A surface crowded with glutamates is an awkward thing to bind. Carboxylates are comfortable in water, so a binder that covers them has to offer salt bridges or hydrogen bonds in return, while also fitting the nonpolar patches in between. That is the problem at this largely helical site on Gll1955, a protein from Gloeobacter, and our binder is a nanobody. The interfaces here are generated by a model, and every effect on binding is computed from them rather than measured.

The target sequence is: MNAPPYSLAAKELANAEALQELIISLLVESLEEEQIDPEDIDLRQPLGSYGLSSVQALVLLGKLEKQVGFALSPTVLWNYPTIQALAGWLVEEIEAAAHRQEI

The starting nanobody is: QVQLVESGGGLVQAGGSLRLSCAASGFTGEIVTEYWYRQAPGKEREWVAAIRVRSGSTRYADSVKGRFTISRDNAKNTVYLQMNSLKPEDTAVYYCNVLFKSPSGLYSVYWGQGTQVTVSA

Predicted structure:
């Protein structure tokens, strides 16, 4: 593989505001037929409360994996079910991944 | 790659106004959201304002609500921060920041270099 480690590109995403906005965008895309207004999304509501199916949740998780460049367990959405919690956890994981690359 | 150039900072007396600009260039893809942050000496960088490009909706930190207005000229890919009723505690380096989506669907964050705003009593 000649591609650079995803952790270098992901460092700039260690920013809770940006990650929250990114996750909102992915959620709106996943629920396109529901036509959810991004302005109505509450960062403290569980993702499942917006009618996200199990398949849609796995697709969203896969998009996040592609974005951050490391594997995400399916249990992440169970442990961090709100946008606020998920983004906060991701900041820490991205920073941890970036730190390991620097060593 | 995306390049952000801030301008409009300077020295102003309390109660005065300034308008900051941040011009974005050098990209193919979509700017999703643009932000203004600021950092005062010895303090952590803090979020000030945001605008969603597609909807035009805006959000503000409580400390600047009613005094600052974020806006965007889509034709110029330029975001503005109109700062009115400036106070000495608004003194900081102001940074523009963008959440960008590439044509491949990957997101990235870019920062400008910052522009100094100094508000004298």
């Amino acid at each position: 593989m000649n591609a650079p480690p995803y952790s270098l590109a992901a460092k700039e995403l260690a920013n809770a505001e940006a990650l929250q906005e990114l996750i909102i965008s992915l959620l709106v895309e996943s629920l396109e037929e529901e036509q959810i207004d991004p302005e109505d999304i509450d960062l403290r509501q569980p993702l499942g409360s917006y009618g996200l199916s199990s398949v849609q949740a796995l697709v969203l998780l896969g998009k996040l994996e592609k974005q951050v460049g490391f594997a995400l367990s399916p249990t992440v959405l169970w442990n961090y079910p709100t946008i606020q919690a998920l983004a906060g956890w991701l900041v820490e994981e991205i920073e941890a991944a970036a730190h390991r690359q620097e060593i | 790659q995306v390049q952000l150039v801030e301008s409009g900072g300077g020295l102003v007396q309390a109660g005065g106004s300034l308008r900051l600009s941040c011009a974005a260039s050098g990209f193919t893809g979509e700017i999703v959201t643009e932000y203004w942050y600021r950092q005062a000496p010895g303090k952590e960088r803090e979020w000030v304002a945001a605008i969603r490009v597609r909807s035009g909706s805006t959000r503000y930190a409580d400390s600047v609500k009613g005094r600052f207005t974020i806006s965007r000229d889509n034709a110029k890919n330029t975001v503005y921060l109109q700062m009115n009723s400036l106070k000495p505690e608004d003194t900081a380096v102001y940074y523009c920041n963008v959440l960008f989506k590439s044509p491949s669907g990957l997101y990235s964050v870019y920062w400008g270099q910052g522009t100094q705003v100094t508000v004298s009593a």

Numbering runs sequentially along each chain, without an antibody scheme. At the outset, the binder's CDR1 sits by the target's E17 and E21, CDR2 reaches those and E39, and CDR3 lies across L22 and S25 toward Q67. Each trial changes the running best, initially this starting design.

The first trial pairs R59Y in CDR2 with G105R in CDR3, and the binder is predicted to bind far less avidly. R59 forms a salt bridge with the target's E17, which neutral tyrosine cannot reproduce, while G105 has no steady contact. The model finds no reliable placement for the variant, so lost charge and added bulk both remain suspects.

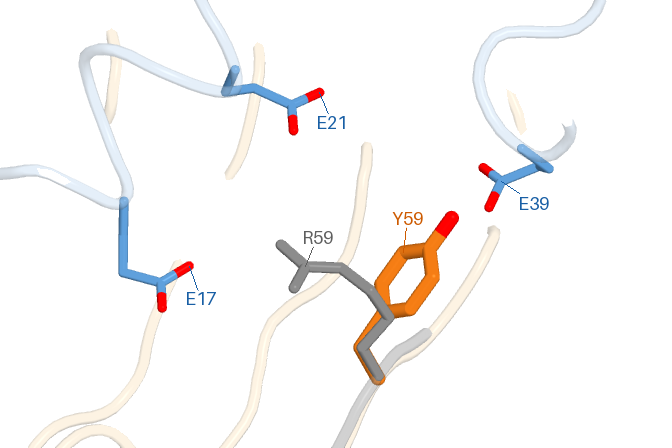
R59Y near the target's E17, E21 and E39, with the variant laid onto the earlier pose (old side chain gray, new orange, target residues blue). In every panel, a dashed line is a polar contact in that particular model; the text counts only contacts that most of the models share.

The L106R and V109S changes, both in CDR3, are expected to leave the binder much less able to bind. Beforehand, L106 only grazes the target's Q67 and V109 rests against E12. Afterward the pose is uncertain. Making both nonpolar side chains polar may cost useful packing, though their shares cannot be separated.

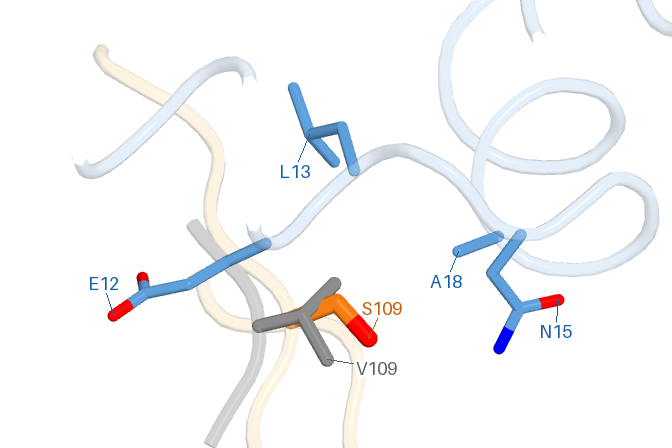
V109S beside the target's E12, L13, N15 and A18.

With R52N and S55Y in CDR2, binding is predicted to get weaker. R52 makes salt bridges to the target's E21 and E39 and lies against P38, whereas S55 just brushes E39. The variant has no dependable pose. Asparagine lacks arginine's reach and charge, a plausible cause, but the bulky tyrosine could contribute.

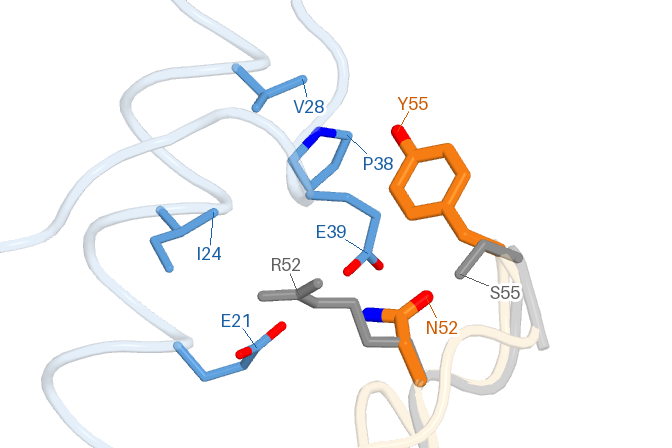
R52N and S55Y near the target's E21, P38 and E39, with the variant laid onto the earlier pose.

The binder with Y107F in CDR3 should, by prediction, bind more avidly. Like tyrosine, phenylalanine lies against the target's L22, S25 and Q67, and the backbone hydrogen bond to Q67 survives. The ring now reaches L26 too, and the binder's L106 settles against Q67. This leucine-lined patch seems well served by the ring even without its hydroxyl. Y107F joins the running best.

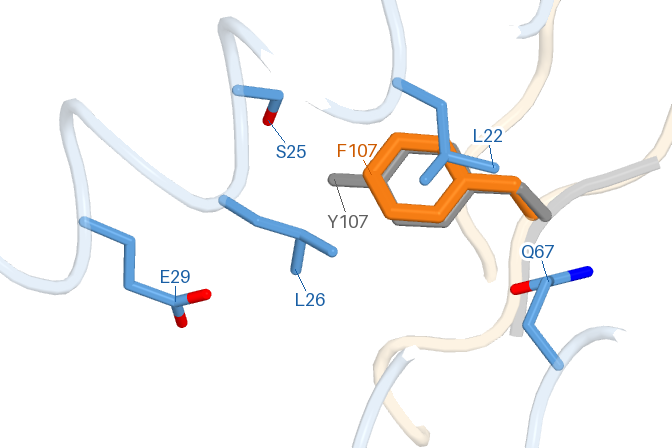
Y107F among the target's L22, S25, L26 and Q67.

The Y35W change in CDR1 is computed to leave the binder far better able to bind. Tyrosine touches the target's E17 and hydrogen bonds to its backbone. Tryptophan gives up that bond but spreads across E17, A18 and E21, and the binder's framework residue W47 gains a hydrogen bond to E17. The broader ring probably fills the room over the small alanine and covers the glutamates' nonpolar stems. We carry Y35W forward.

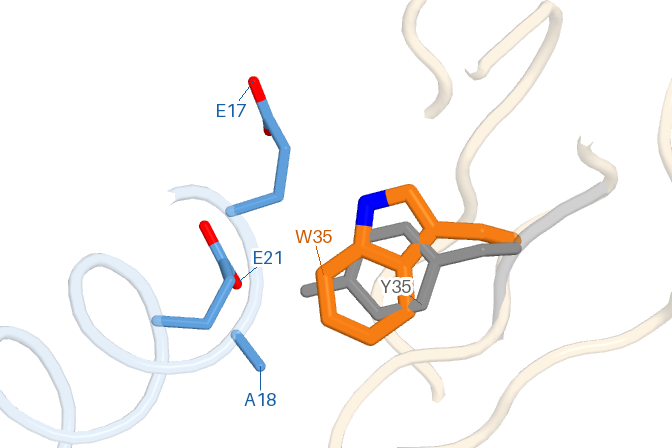
Y35W against the target's E17, A18 and E21.

The predicted effect of R52K with S57R, both in CDR2, is much weaker binding. K52 keeps the salt bridge to the target's E21 but loses E39, which R57 takes up in place of serine's hydrogen bond. Elsewhere, the binder's W47 loses its bond to E17 and L106 leaves Q67. Extra positive charge is apparently not enough, perhaps because its placement matters more.

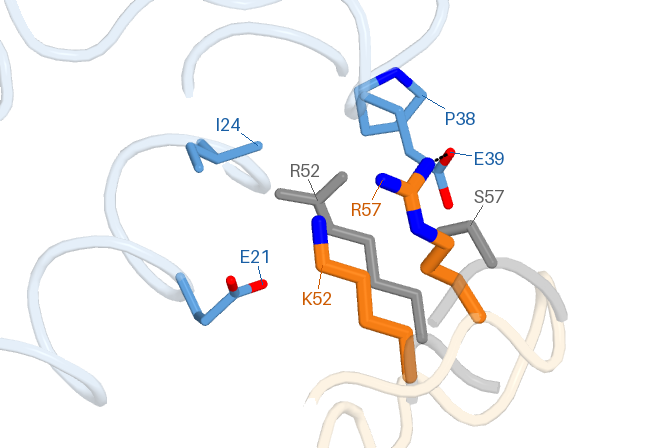
R52K and S57R near the target's E21, P38 and E39.

With S55T in CDR2, the binder is expected to bind about as avidly as the running best. Serine at this point hydrogen bonds to the target's E39, and threonine's hydroxyl does the same job. The binder's R59 gains a salt bridge to E21 while V109 loses touch with L13. The running best keeps its serine.

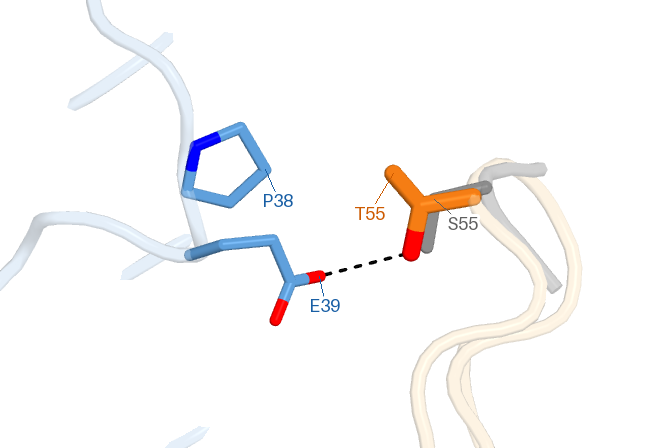
S55T beside the target's P38 and E39.

The L99I variant, changed in CDR3, is modelled as much less able to bind. Leucine nestles against the target's E21 and L22, but with isoleucine the model cannot settle on a pose. The two are equal in size and similarly greasy, which points to shape: isoleucine branches right next to the backbone.

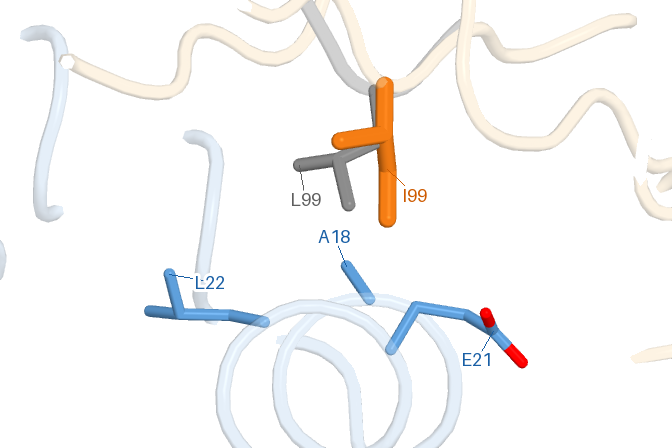
L99I near the target's A18, E21 and L22.

L99P is predicted to weaken binding sharply. Again a leucine resting on the target's E21 and L22 gives way to an uncertain pose. Proline has less reach, restricts the backbone and lacks an amide hydrogen, any of which could unsettle the base of CDR3.

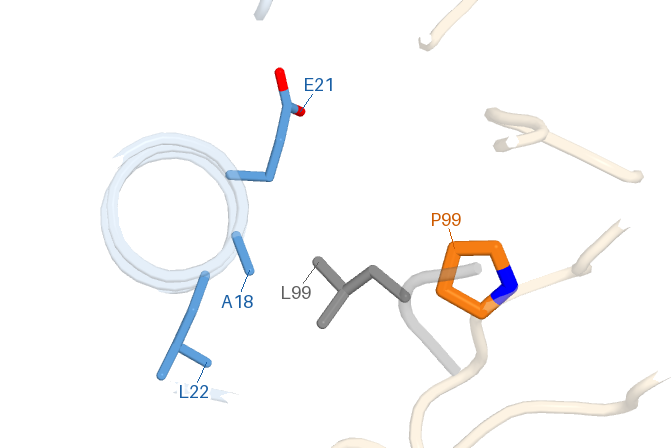
L99P near the target's A18, E21 and L22.

A binder carrying T33K in CDR1 and L99V is expected to bind far less avidly. T33 sits against the target's E21 and hydrogen bonds to it, with L99 touching the same glutamate and L22. No trustworthy pose emerges afterward. Lysine may be too long for so close a contact, and valine branches early like isoleucine, but neither is tested alone.

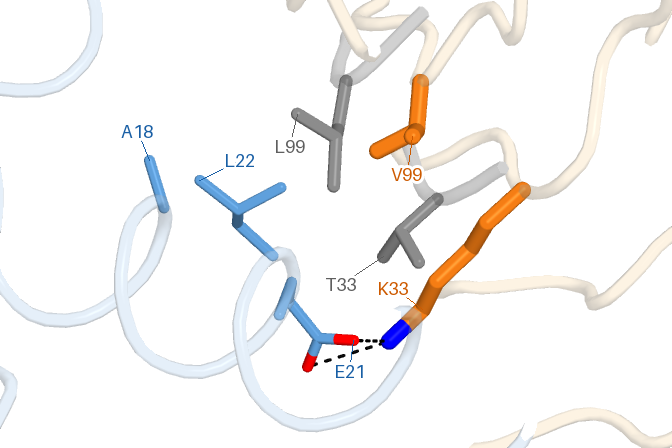
T33K and L99V near the target's A18, E21 and L22.

Together, E34D in CDR1 and L106R are computed to leave the binder less able to bind. Position 34 has no steady contact either way. L106 lies along the target's K66 and Q67, and arginine trades that for a hydrogen bond to the K66 backbone. The binder's G105 gains a backbone bond to Q67, but V109 loses L13 and W111 loses a hydrogen bond to E12. The new bonds may not repay these losses, and E34D could act indirectly.

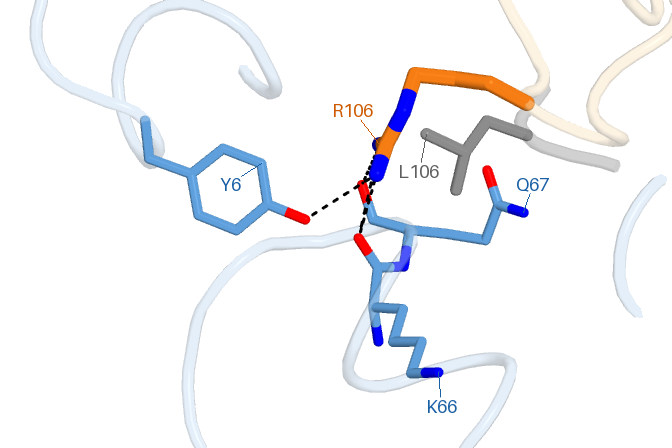
L106R beside the target's Y6, K66 and Q67.

The predicted effect of K101V in CDR3 is weaker binding. The lysine, salt-bridged to the target's E29 in the starting design, only skims it in the running best, and valine makes no steady contact. So light a touch hardly explains the result, though a positive charge can attract an acidic surface from a distance.

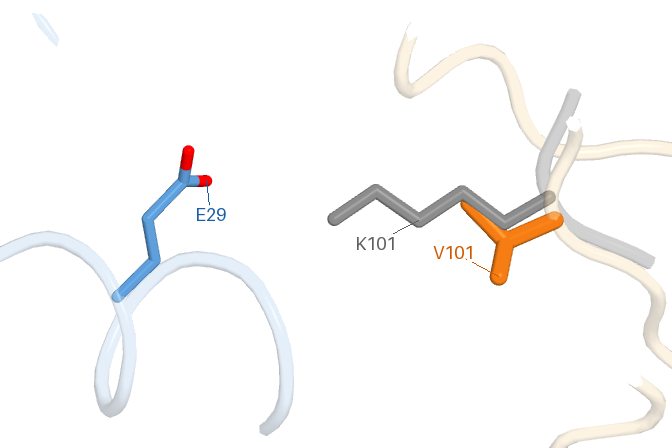
K101V near the target's E29.

The binder with S57G and F107Y should bind more avidly, according to the model. Glycine gives up serine's hydrogen bond to the target's E39 and scarcely touches it, while the binder's S55 moves against E39 and R52 against E21. Y107 keeps the phenylalanine's contacts, L26 included, and adds a hydrogen bond to the target's S25. The binder's W111 loses its bond to E12. Since tyrosine fared worse than phenylalanine earlier, its benefit, if any, may depend on the surrounding changes. Both changes enter the running best.

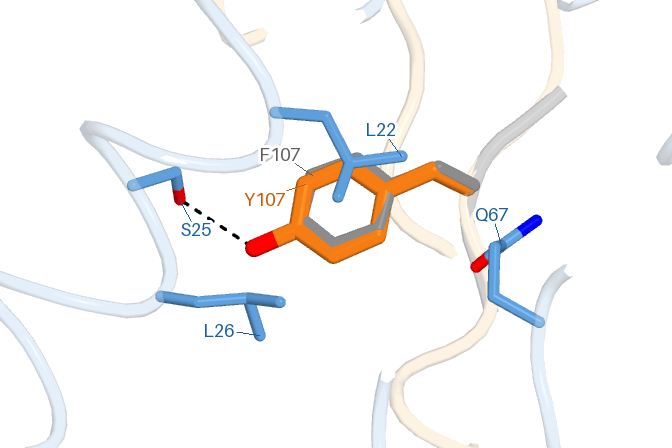
F107Y among the target's L22, S25, L26 and Q67.

The G57L and L99N variant is predicted to be much less able to bind. G57 lies at the fringe of the target's E39 and L99 against E21 and L22, and the variant has no convincing placement. Polar asparagine seems a poor substitute in a position sensitive even to isoleucine, although leucine at 57 might also crowd CDR2.

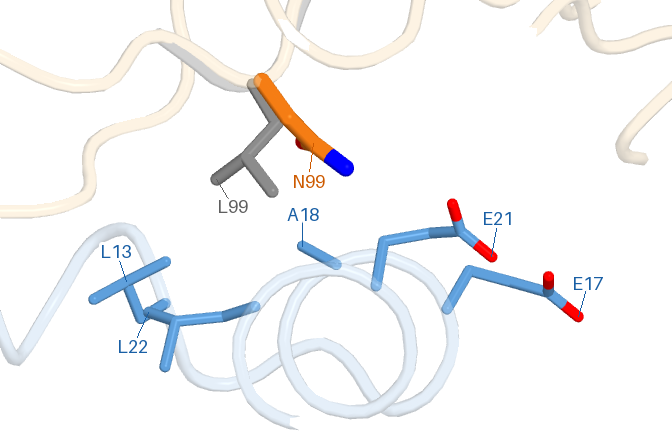
L99N near the target's A18, E21 and L22, with the variant laid onto the earlier pose.

With Y107I, binding is expected to get much weaker. Tyrosine covers the target's L22, S25, L26 and Q67, with hydrogen bonds to S25 and, through its backbone, Q67. Isoleucine leaves the pose unresolved. Because phenylalanine works here without a hydroxyl, the missing feature is probably the long, flat ring.

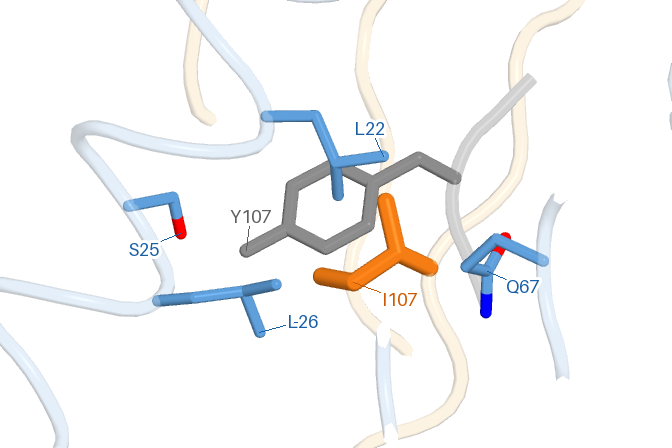
Y107I near the target's L22, S25, L26 and Q67.

The binder with V109Y is predicted to bind far less avidly. Valine touches the target's E12 and L13, whereas tyrosine touches L13 and A18 and hydrogen bonds to the A18 backbone. The whole pose shifts. New hydrogen bonds link the binder's W35, Y37 and Y107 to the target's E17, N15 and E29, respectively, but the W47 bond to E17 goes, as does the packing of R52 against E21 and L106 against Q67. The ring appears too large for the original fit.

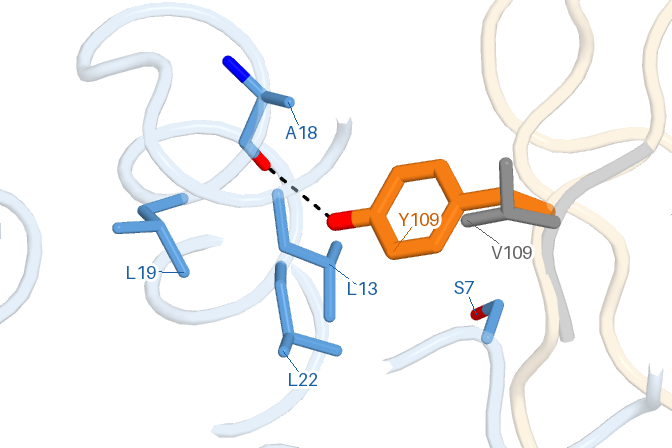
V109Y near the target's L13, A18 and L22, with the old binder laid onto the new pose.

R52K with S55K is computed to leave the binder much less able to bind. K52 keeps the salt bridge to the target's E21 and hydrogen bonds to the P38 backbone, but no longer pairs its charge with E39. K55 abandons serine's bond to E39 for a salt bridge with D37. The binder's W47 also loses its bond to E17, and Y107 loses L26 and its bond to S25. Arginine's broad head may span both glutamates as lysine cannot, though R52K is never tested alone.

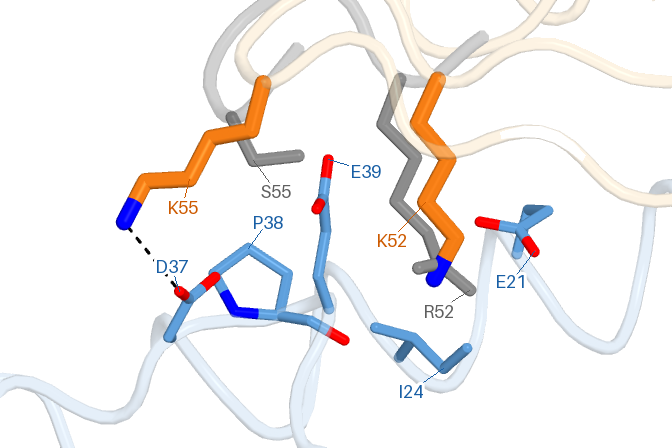
R52K and S55K near the target's E21, D37, P38 and E39.

The modelled effect of W35Y with L106I is much weaker binding. Y35 retains the target's E17 but lets go of A18 and E21, and the binder's W47 loses its bond to E17. I106 holds K66 but loses Q67. This mirrors the earlier gain from Y35W alone, so the smaller ring probably accounts for much of the drop.

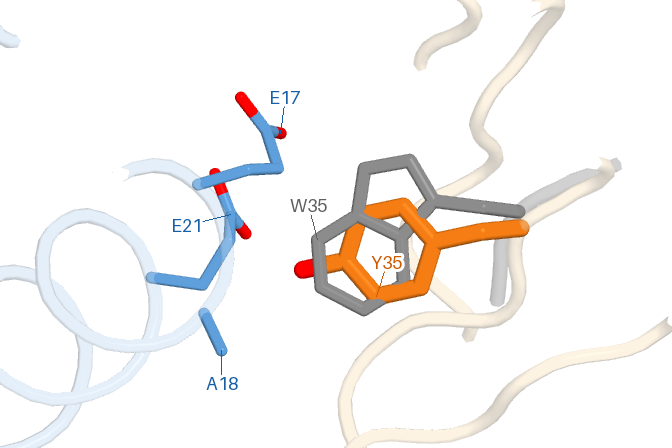
W35Y against the target's E17, A18 and E21.

The binder with V109L is expected to bind about as avidly as the running best. Leucine exchanges valine's contacts with the target's E12 and L13 for N15 and A18. A modest aliphatic side chain seems to fit either way, and valine stays.

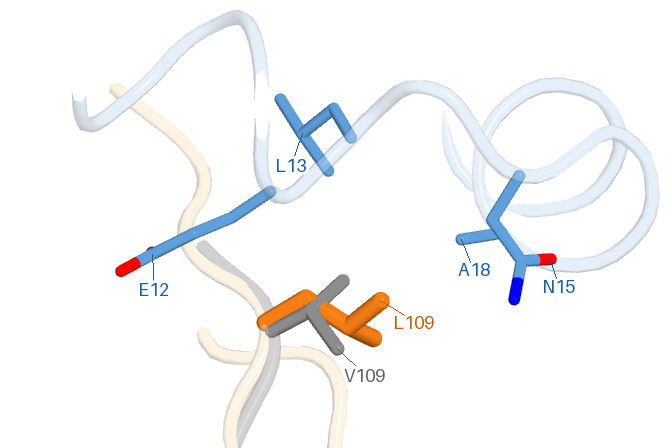
V109L among the target's E12, L13, N15 and A18.

The overall best is the design from the S57G and F107Y trial. With position 107 back at tyrosine, it differs from the start only by Y35W and S57G. Its interface is confidently modelled, and it is predicted to bind far better than the starting nanobody.

Its sequence is: QVQLVESGGGLVQAGGSLRLSCAASGFTGEIVTEWWYRQAPGKEREWVAAIRVRSGGTRYADSVKGRFTISRDNAKNTVYLQMNSLKPEDTAVYYCNVLFKSPSGLYSVYWGQGTQVTVSA

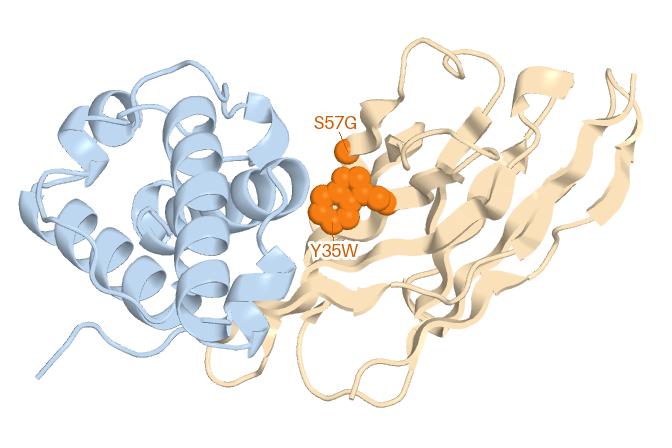
The final complex, with the target pale blue, the binder pale orange and the side chains that differ from the start as orange spheres.

For this target, the predictions favor a binder built around three well-fitted side chains: tryptophan at 35 over the target's E17, A18 and E21, leucine at 99 against E21 and L22, and tyrosine or phenylalanine at 107 across L22, S25, L26 and Q67. Around them, they favor positive charge at particular places, with R52 between the target's E21 and E39, R59 by E17 and K101 near E29. The binder's T33, W47 and serine or threonine at 55 supply hydrogen bonds to the glutamates. Glycine at 57, leucine at 106 and valine or leucine at 109 complete the edges. The evidence for 33, 52, 57, 59 and 106 comes only from paired changes, and W47 is never varied.

The predictions argue against replacing L99, even with a close relative, shrinking the ring at 35, removing it at 107 or adding one at 109. They also discourage scattering extra lysines and arginines over the binder, since every variant that adds one fares worse despite the target's acidity.